# Design review: a minibinder for an Oscillatoriales TPR repeat

The target is a TPR repeat protein from Oscillatoriales.

Target sequence: MLLQAIEIYKIALPENHPNIAVSLNNLAELYREQGKYEAAEPLLLQAVEIYKIALPENHPNIAVSLSNLAELYRAQGKYEAAEPLLLQAIEIYKIALPENHPNIAASLNNLAELYREQGKYEAAEPLLLQAIEIFKQSLGEEHPHTQKVQENYQIFLNDKNN

Starting binder sequence: MELTDEEILALLAAFAEAWAEAAGDDPAERETVRELRERLAEARRTGSDPEDLLNYFQEAFFWRRNRR

In silico complex, binder last:
Amino acid sequence: MLLQAIEIYKIALPENHPNIAVSLNNLAELYREQGKYEAAEPLLLQAVEIYKIALPENHPNIAVSLSNLAELYRAQGKYEAAEPLLLQAIEIYKIALPENHPNIAASLNNLAELYREQGKYEAAEPLLLQAIEIFKQSLGEEHPHTQKVQENYQIFLNDKNN
Amino acid sequence: MELTDEEILALLAAFAEAWAEAAGDDPAERETVRELRERLAEARRTGSDPEDLLNYFQEAFFWRRNRR
Repeated sequence: MLLQAIEIYKIALPENHPNIAVSLNNLAELYREQGKYEAAEPLLLQAVEIYKIALPENHPNIAVSLSNLAELYRAQGKYEAAEPLLLQAIEIYKIALPENHPNIAASLNNLAELYREQGKYEAAEPLLLQAIEIFKQSLGEEHPHTQKVQENYQIFLNDKNN
Repeated sequence: MELTDEEILALLAAFAEAWAEAAGDDPAERETVRELRERLAEARRTGSDPEDLLNYFQEAFFWRRNRR
């Protein structure tokens, strides 16, 4: 009885430990920086799967991994693959985080960039304006992220008008 | 989907090599890569738990991301 109970409680470390997913995401970021998209994709797919197994439903790290995968697809011009991942990440963040959390704004900005690159300016503009407002409320006018998204909006206006 | 200790070490080796390529001539990043390689070699020699090495790599990369 006691020996069997001890054997049952011997827990092998799960191979789907969240720290493995962190390393996969980080390696994929390096590969994406190097333009090695074929090397990055399977790592990000695996990171998403590990997080979904290891973490509660709608955990924000699931949204982080989905956003990383979407960024990989956007960099390749695979917009049809990227869009549903960004929409899913935004939904998870809105469930898991405060309404004006800066990660929501960052995700809206990424979706807007996806639409801008496709020439979908009518869809992109309200997302950029919403992202700016969230960054102003959460981080303030002078924060680097707030200023960066305002610069992105100026780039967007130049692109739309040309 | 499970990774063995050998697969984890192979992942970290690929990570160190990708980082070495990204570092180029940056002396601070080259030193970080050297340290990562030394720790990886140490873990292989001693049979150390890959979990500690995963944590070390994660912390090192966190500081890289926050400097950029």

All structures here, and all judgments of whether a change helps, harms or preserves binding, come from computation rather than measurement.

1. Swapping the binder's Thr4 to Ser and Phe61 to Tyr together is computed to be strongly unfavorable against the parent, meaning the best design so far. Thr4, in the N-terminal loop, has no steady target contact, while Phe61, on helix 3, lies against the target's Asn26, Glu29 and Leu30. The variant has no reliably placed complex. An added hydroxyl may fit that site poorly, but the two swaps cannot be judged separately.

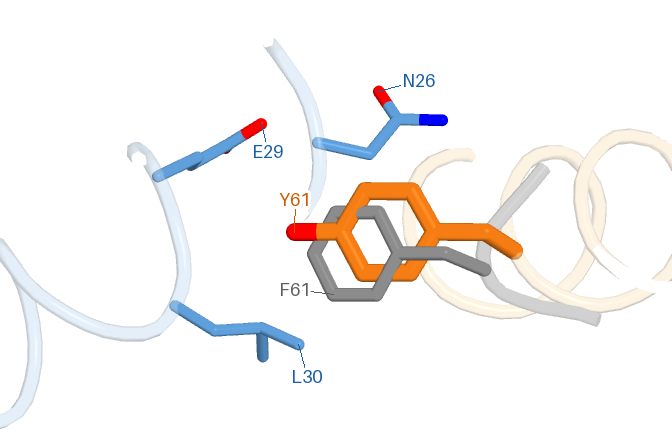
Phe61 to Tyr beside target Asn26, Glu29 and Leu30, with the old side chain gray, the new one orange and target residues blue. Dashes in these pictures mark polar contacts in a single prediction; the discussion ignores those that don't recur across predictions.

2. Glu21 to Asn, on binder helix 1, is computed to be very unfavorable. The parent's glutamate rests against target Gln34 and forms a salt bridge with Lys36. Asparagine is shorter and neutral, so it may fail to reach the lysine, though the variant's placement is too uncertain to confirm this.

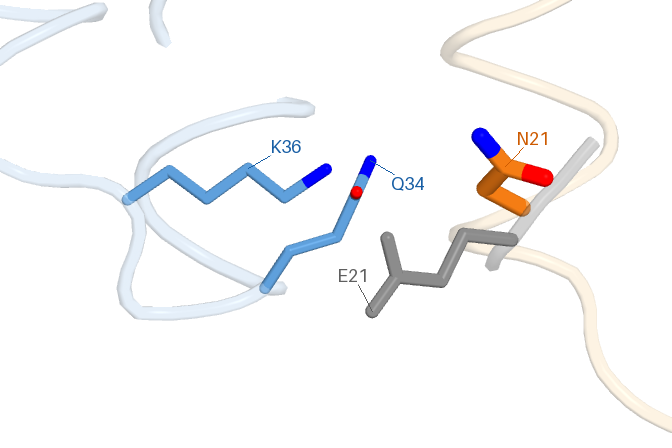
Glu21 to Asn, with target Gln34 and Lys36.

3. With Arg65 to Tyr, on helix 3, the computed effect is heavily unfavorable. The arginine hydrogen-bonds to target Asn26 and pairs with the charge of Glu29. Tyrosine cannot form that salt bridge and puts a rigid ring in place of a flexible chain, which may be why no dependable binding arrangement emerges.

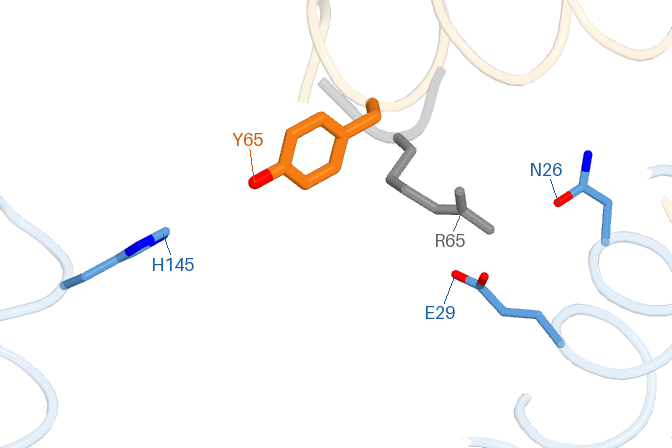
Arg65 to Tyr, overlaid on the parent's pose, with target Asn26, Glu29 and His145.

4. Leu54 to Tyr, also on helix 3, is computed to be highly unfavorable. Leucine makes a nonpolar contact with target Ile20, and the variant does not settle clearly on the target. The larger ring plausibly crowds a space suited to an aliphatic side chain.

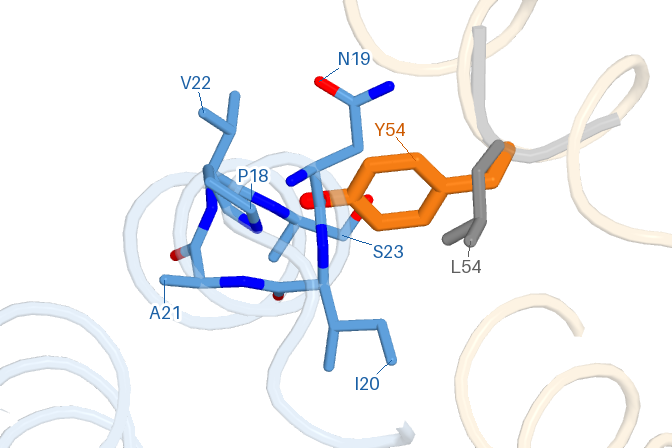
Leu54 to Tyr, overlaid on the parent's pose, with target residues Pro18 through Ser23.

5. Changing Leu11 to Ile on helix 1 is computed to be unfavorable. The parent's leucine meets target Leu24, whereas the variant cannot be positioned with confidence. Since the two residues are equal in size and similarly hydrophobic, shape is the likely issue: isoleucine branches nearer the backbone.

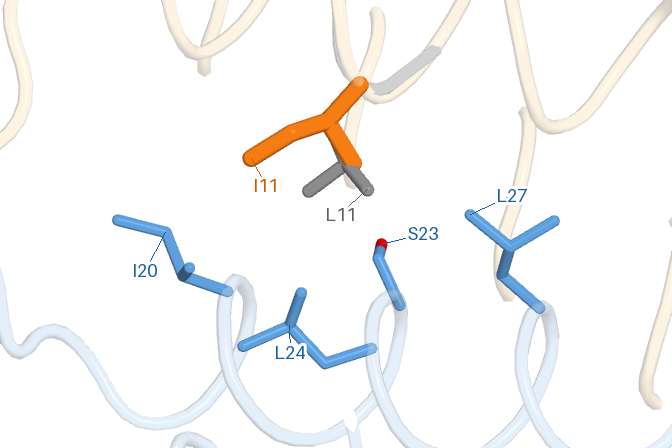
Leu11 to Ile, overlaid on the parent's pose, with target Ile20, Ser23, Leu24 and Leu27.

6. Leu3 to Met, in the binder's N-terminal loop, is computed to be favorable. Both side chains lie against target Ile20, and elsewhere the hydrogen bond from binder Glu51 to target Asn19 disappears. These contacts do not explain the gain, although a longer, more flexible side chain may fit the surface better. This variant becomes the parent.

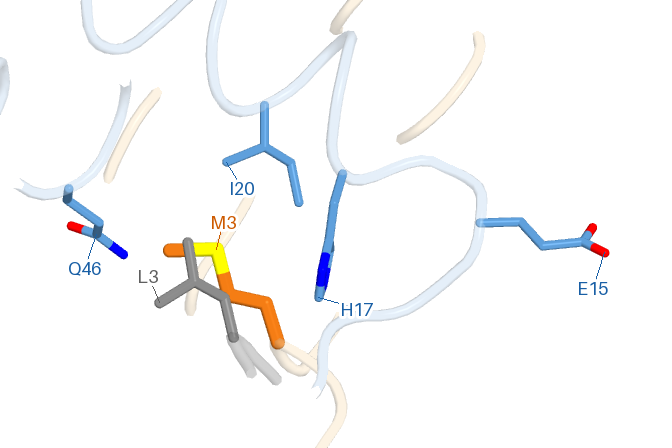
Leu3 to Met, with target Glu15, His17, Ile20 and Gln46.

7. For Glu21 to Arg, the computed result is strongly unfavorable. Arginine hydrogen-bonds to target Gln34, but the salt bridge with Lys36 gives way to two positive charges sitting close together. Binder Ile8 also loses its contact with target Ile20. Repulsion from the lysine probably outweighs the new hydrogen bond.

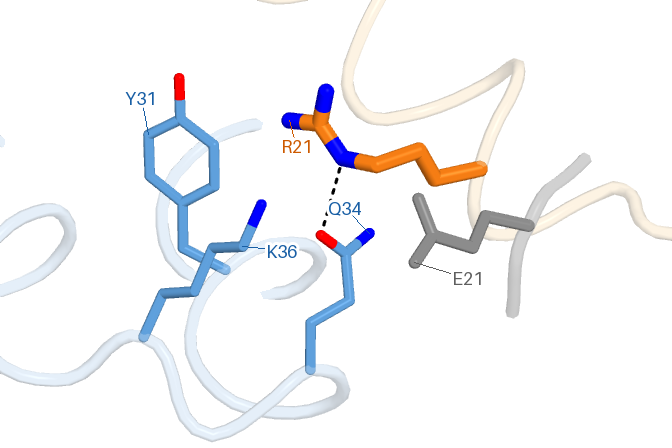
Glu21 to Arg, with target Tyr31, Gln34 and Lys36.

8. Leu54 to Tyr, now on the Met3 parent, is again computed to be very unfavorable. Where leucine sits against target Ile20, tyrosine yields no trustworthy model of the complex. The repeat suggests that the difficulty belongs to position 54, whether leucine or methionine occupies position 3.

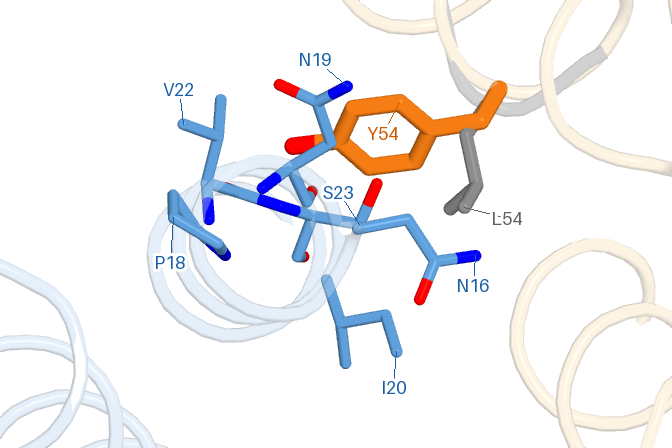
Leu54 to Tyr, overlaid on the parent's pose, with target Asn16, Pro18, Asn19, Ile20, Val22 and Ser23.

9. The swap of Ala18 to Asp on helix 1 is computed to be severely unfavorable. Alanine nestles against target Leu30 and Tyr31 while its backbone hydrogen-bonds to Gln34. Aspartate would push a larger, charged group into this close, mostly nonpolar contact, a likely reason the variant has no well-defined position on the target.

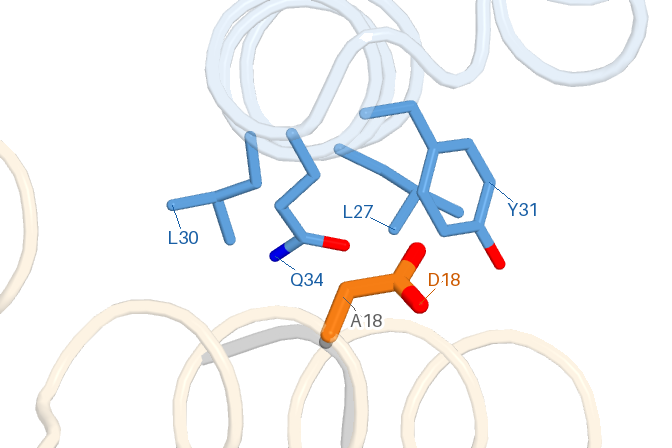
Ala18 to Asp, overlaid on the parent's pose, with target Leu27, Leu30, Tyr31 and Gln34.

10. Leu11 to Gly is computed to be strongly unfavorable, and the binder's placement becomes uncertain. Glycine removes the side chain that meets target Leu24 and also tends to destabilize helices. Together with the milder setback from isoleucine, this suggests the site needs both nonpolar bulk and leucine's shape.

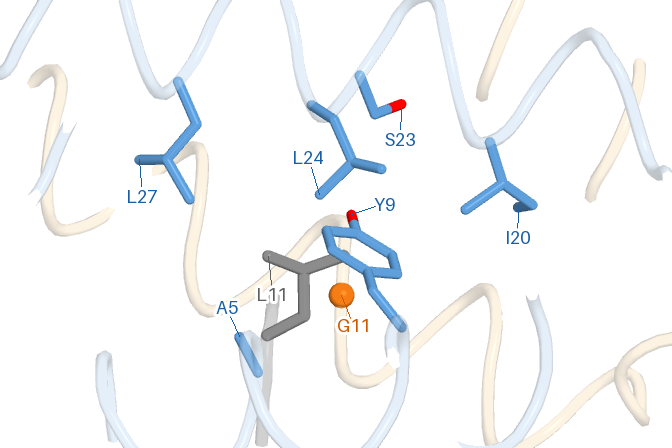
Leu11 to Gly, with target Ala5, Tyr9, Ile20, Ser23, Leu24 and Leu27.

11. Replacing Ala22 with Ile on helix 1 is computed to be highly unfavorable. Alanine only grazes target Leu30 and Gln34. Isoleucine presses against Glu33 and Gln34, while binder Ile8 loses touch with target Ile20. The added bulk meets polar residues and may shift the helix enough to disturb its other end.

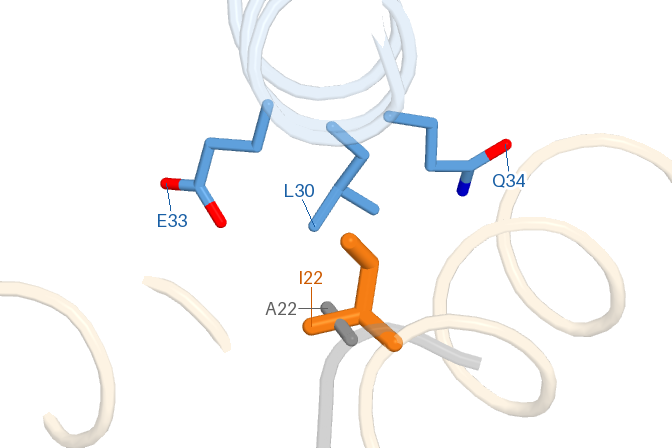
Ala22 to Ile, with target Leu30, Glu33 and Gln34.

12. Arg65 to Leu comes out as unfavorable in the computation. The hydrogen bond to target Asn26 and salt bridge to Glu29 are replaced by no steady contact, and binder Phe61 also loses its contact with Glu29. As with tyrosine, the missing positive charge is a plausible cause.

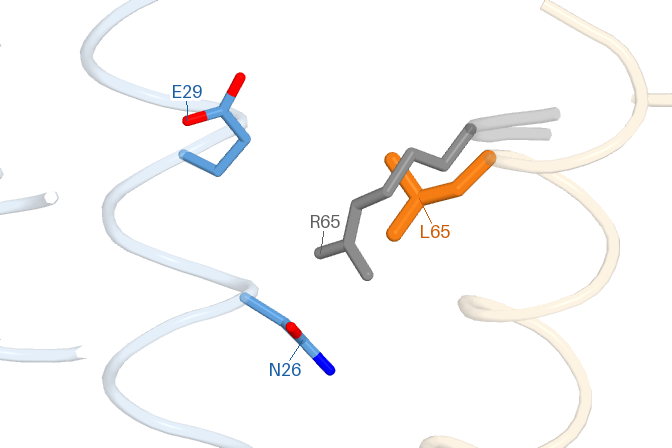
Arg65 to Leu, with target Asn26 and Glu29.

13. Ala22 to Pro is computed to be very unfavorable. Both residues just brush target Leu30 and Gln34, so the contacts offer no explanation. Proline lacks the amide hydrogen needed for helical hydrogen bonding and may distort helix 1 near binder Ala18 and Glu21. Both proline and isoleucine suit a helix less well than alanine.

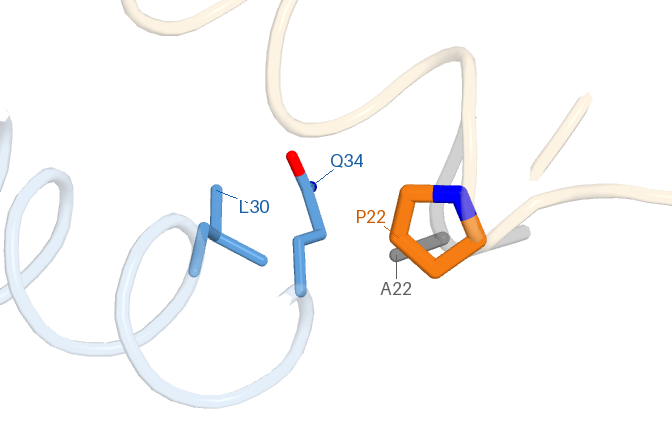
Ala22 to Pro, with target Leu30 and Gln34.

14. Met3 to Trp is computed to be favorable. Methionine touches target Ile20, and tryptophan keeps that contact while extending to Leu24. The broad indole ring probably covers more of this hydrophobic patch, with the loop giving it room to fit. Trp3 is carried forward in the new parent.

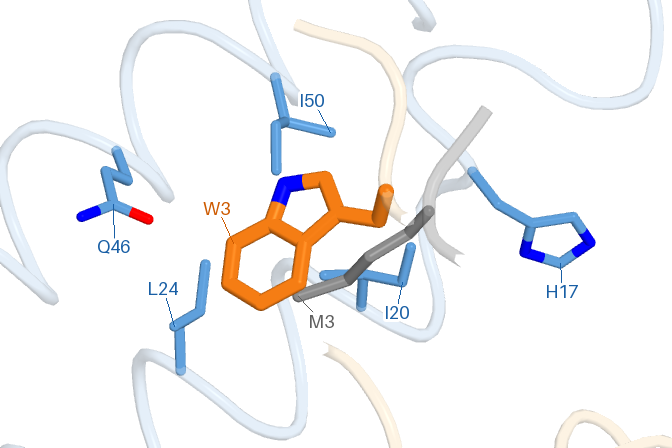
Met3 to Trp, with target His17, Ile20, Leu24, Gln46 and Ile50.

15. When Phe61 is swapped to Leu, the change is computed to be strongly unfavorable. The ring spans target Asn26, Glu29 and Leu30, and without it the model finds no convincing arrangement. Leucine is still hydrophobic, so the site appears to depend on phenylalanine's size and flat face. The earlier tyrosine variant keeps a ring, but its added hydroxyl and second swap leave that comparison unresolved.

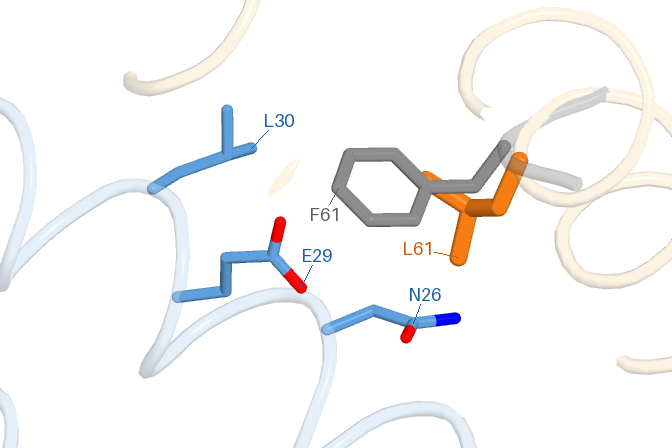
Phe61 to Leu, overlaid on the parent's pose, with target Asn26, Glu29 and Leu30.

16. Glu21 to Gln is computed to be about neutral, and the parent keeps its glutamate. A hydrogen bond to target Lys36 replaces the salt bridge and the packing against Gln34. A negative charge therefore seems dispensable if the side chain can reach the lysine and accept a hydrogen bond. That reading also fits the results for the shorter asparagine and the positively charged arginine.

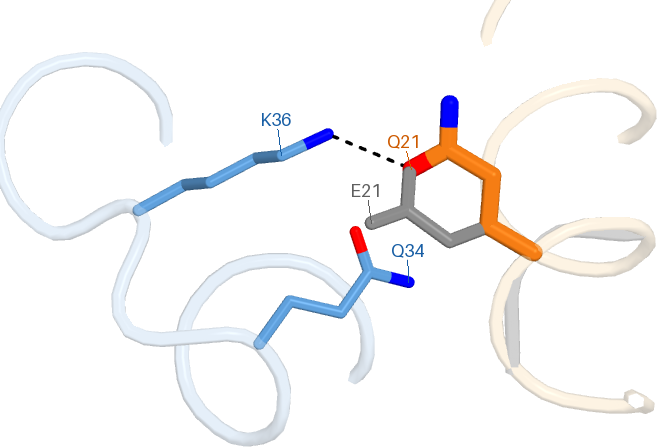
Glu21 to Gln, with the parent overlaid on the variant's pose, beside target Gln34 and Lys36.

17. Together, Met1 to Ser and Gln58 to Asn are computed to be favorable. At the binder's N-terminus, methionine only skims target Glu49 and Ile53, whereas serine makes a backbone hydrogen bond with His17. On helix 3, glutamine rests on target Val22. Asparagine keeps that contact, packs against Ser23, and hydrogen-bonds to both Ser23 and the backbone of Asn19. Binder Phe15 loses its contact with target Leu27. The new hydrogen bonds plausibly account for the gain, but neither swap can be credited alone, and both pass into the parent.

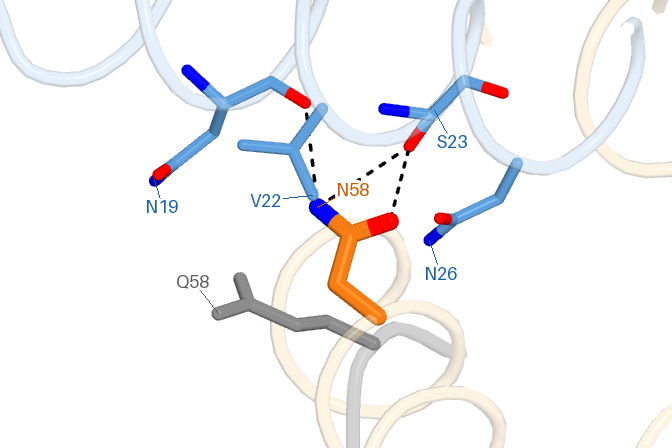
Gln58 to Asn, with target Asn19, Val22, Ser23 and Asn26.

18. Leu54 to Ile is computed to make little difference, so leucine stays. In this parent it touches target Asn19 and Ile20, while isoleucine touches only Asn19. Elsewhere, binder Glu2 gains a contact with target Pro14, and binder Glu51 no longer sits close to the like charge of target Glu15. These changes may offset one another. The position seems to tolerate a similarly sized aliphatic residue much better than tyrosine.

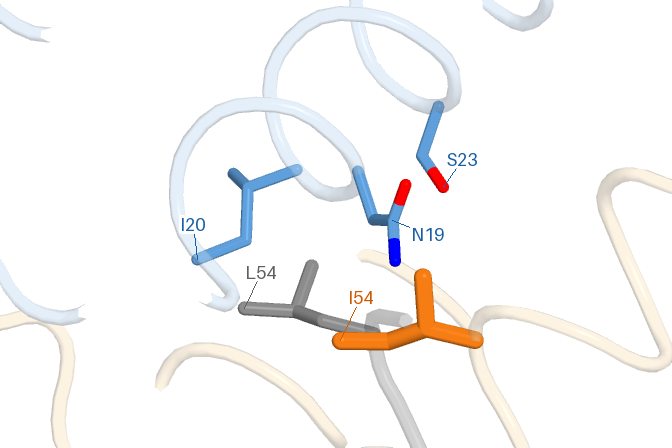
Leu54 to Ile, with target Asn19, Ile20 and Ser23.

The best design overall is variant 17, which differs from the start by Met1 to Ser, Leu3 to Trp and Gln58 to Asn. It is computed to be far more favorable than the starting binder, and its interface is predicted with confidence.

Final binder sequence: SEWTDEEILALLAAFAEAWAEAAGDDPAERETVRELRERLAEARRTGSDPEDLLNYFNEAFFWRRNRR

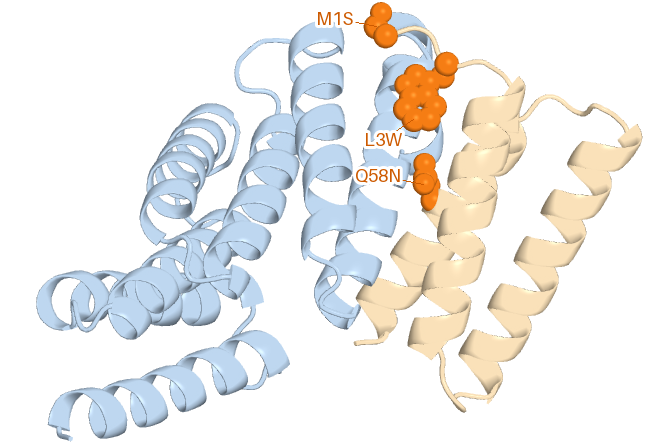
The final complex, with the target pale blue, the binder pale orange and side chains that differ from the start as orange spheres.

The predictions favor a binder that covers the target's nonpolar residues with closely fitting side chains. Around target Ile20 and Leu24, that means a large hydrophobic residue at binder position 3, with tryptophan the best tried, leucine at 11, and leucine or isoleucine at 54. Around target Leu30, they favor phenylalanine at 61 and small, helix-forming alanines at 18 and 22. Binder Ile8 and Phe15 also contribute to this surface, though neither is varied here.

For the polar contacts, the predictions favor glutamate or glutamine at binder position 21 to reach target Lys36, and arginine at 65 for Asn26 and Glu29. Ser1 and Asn58 are favored as a pair, engaging target His17, Asn19 and Ser23. Binder Asn55 hydrogen-bonds to target Asn19 and binder Arg64 pairs with target Glu33, both untested by swaps.

The predictions argue against a short or positive side chain at binder position 21, aspartate at 18, bulk or proline at 22, and tyrosine at 54. They also discourage giving up the shape of Leu11, the ring of Phe61 or the charge of Arg65.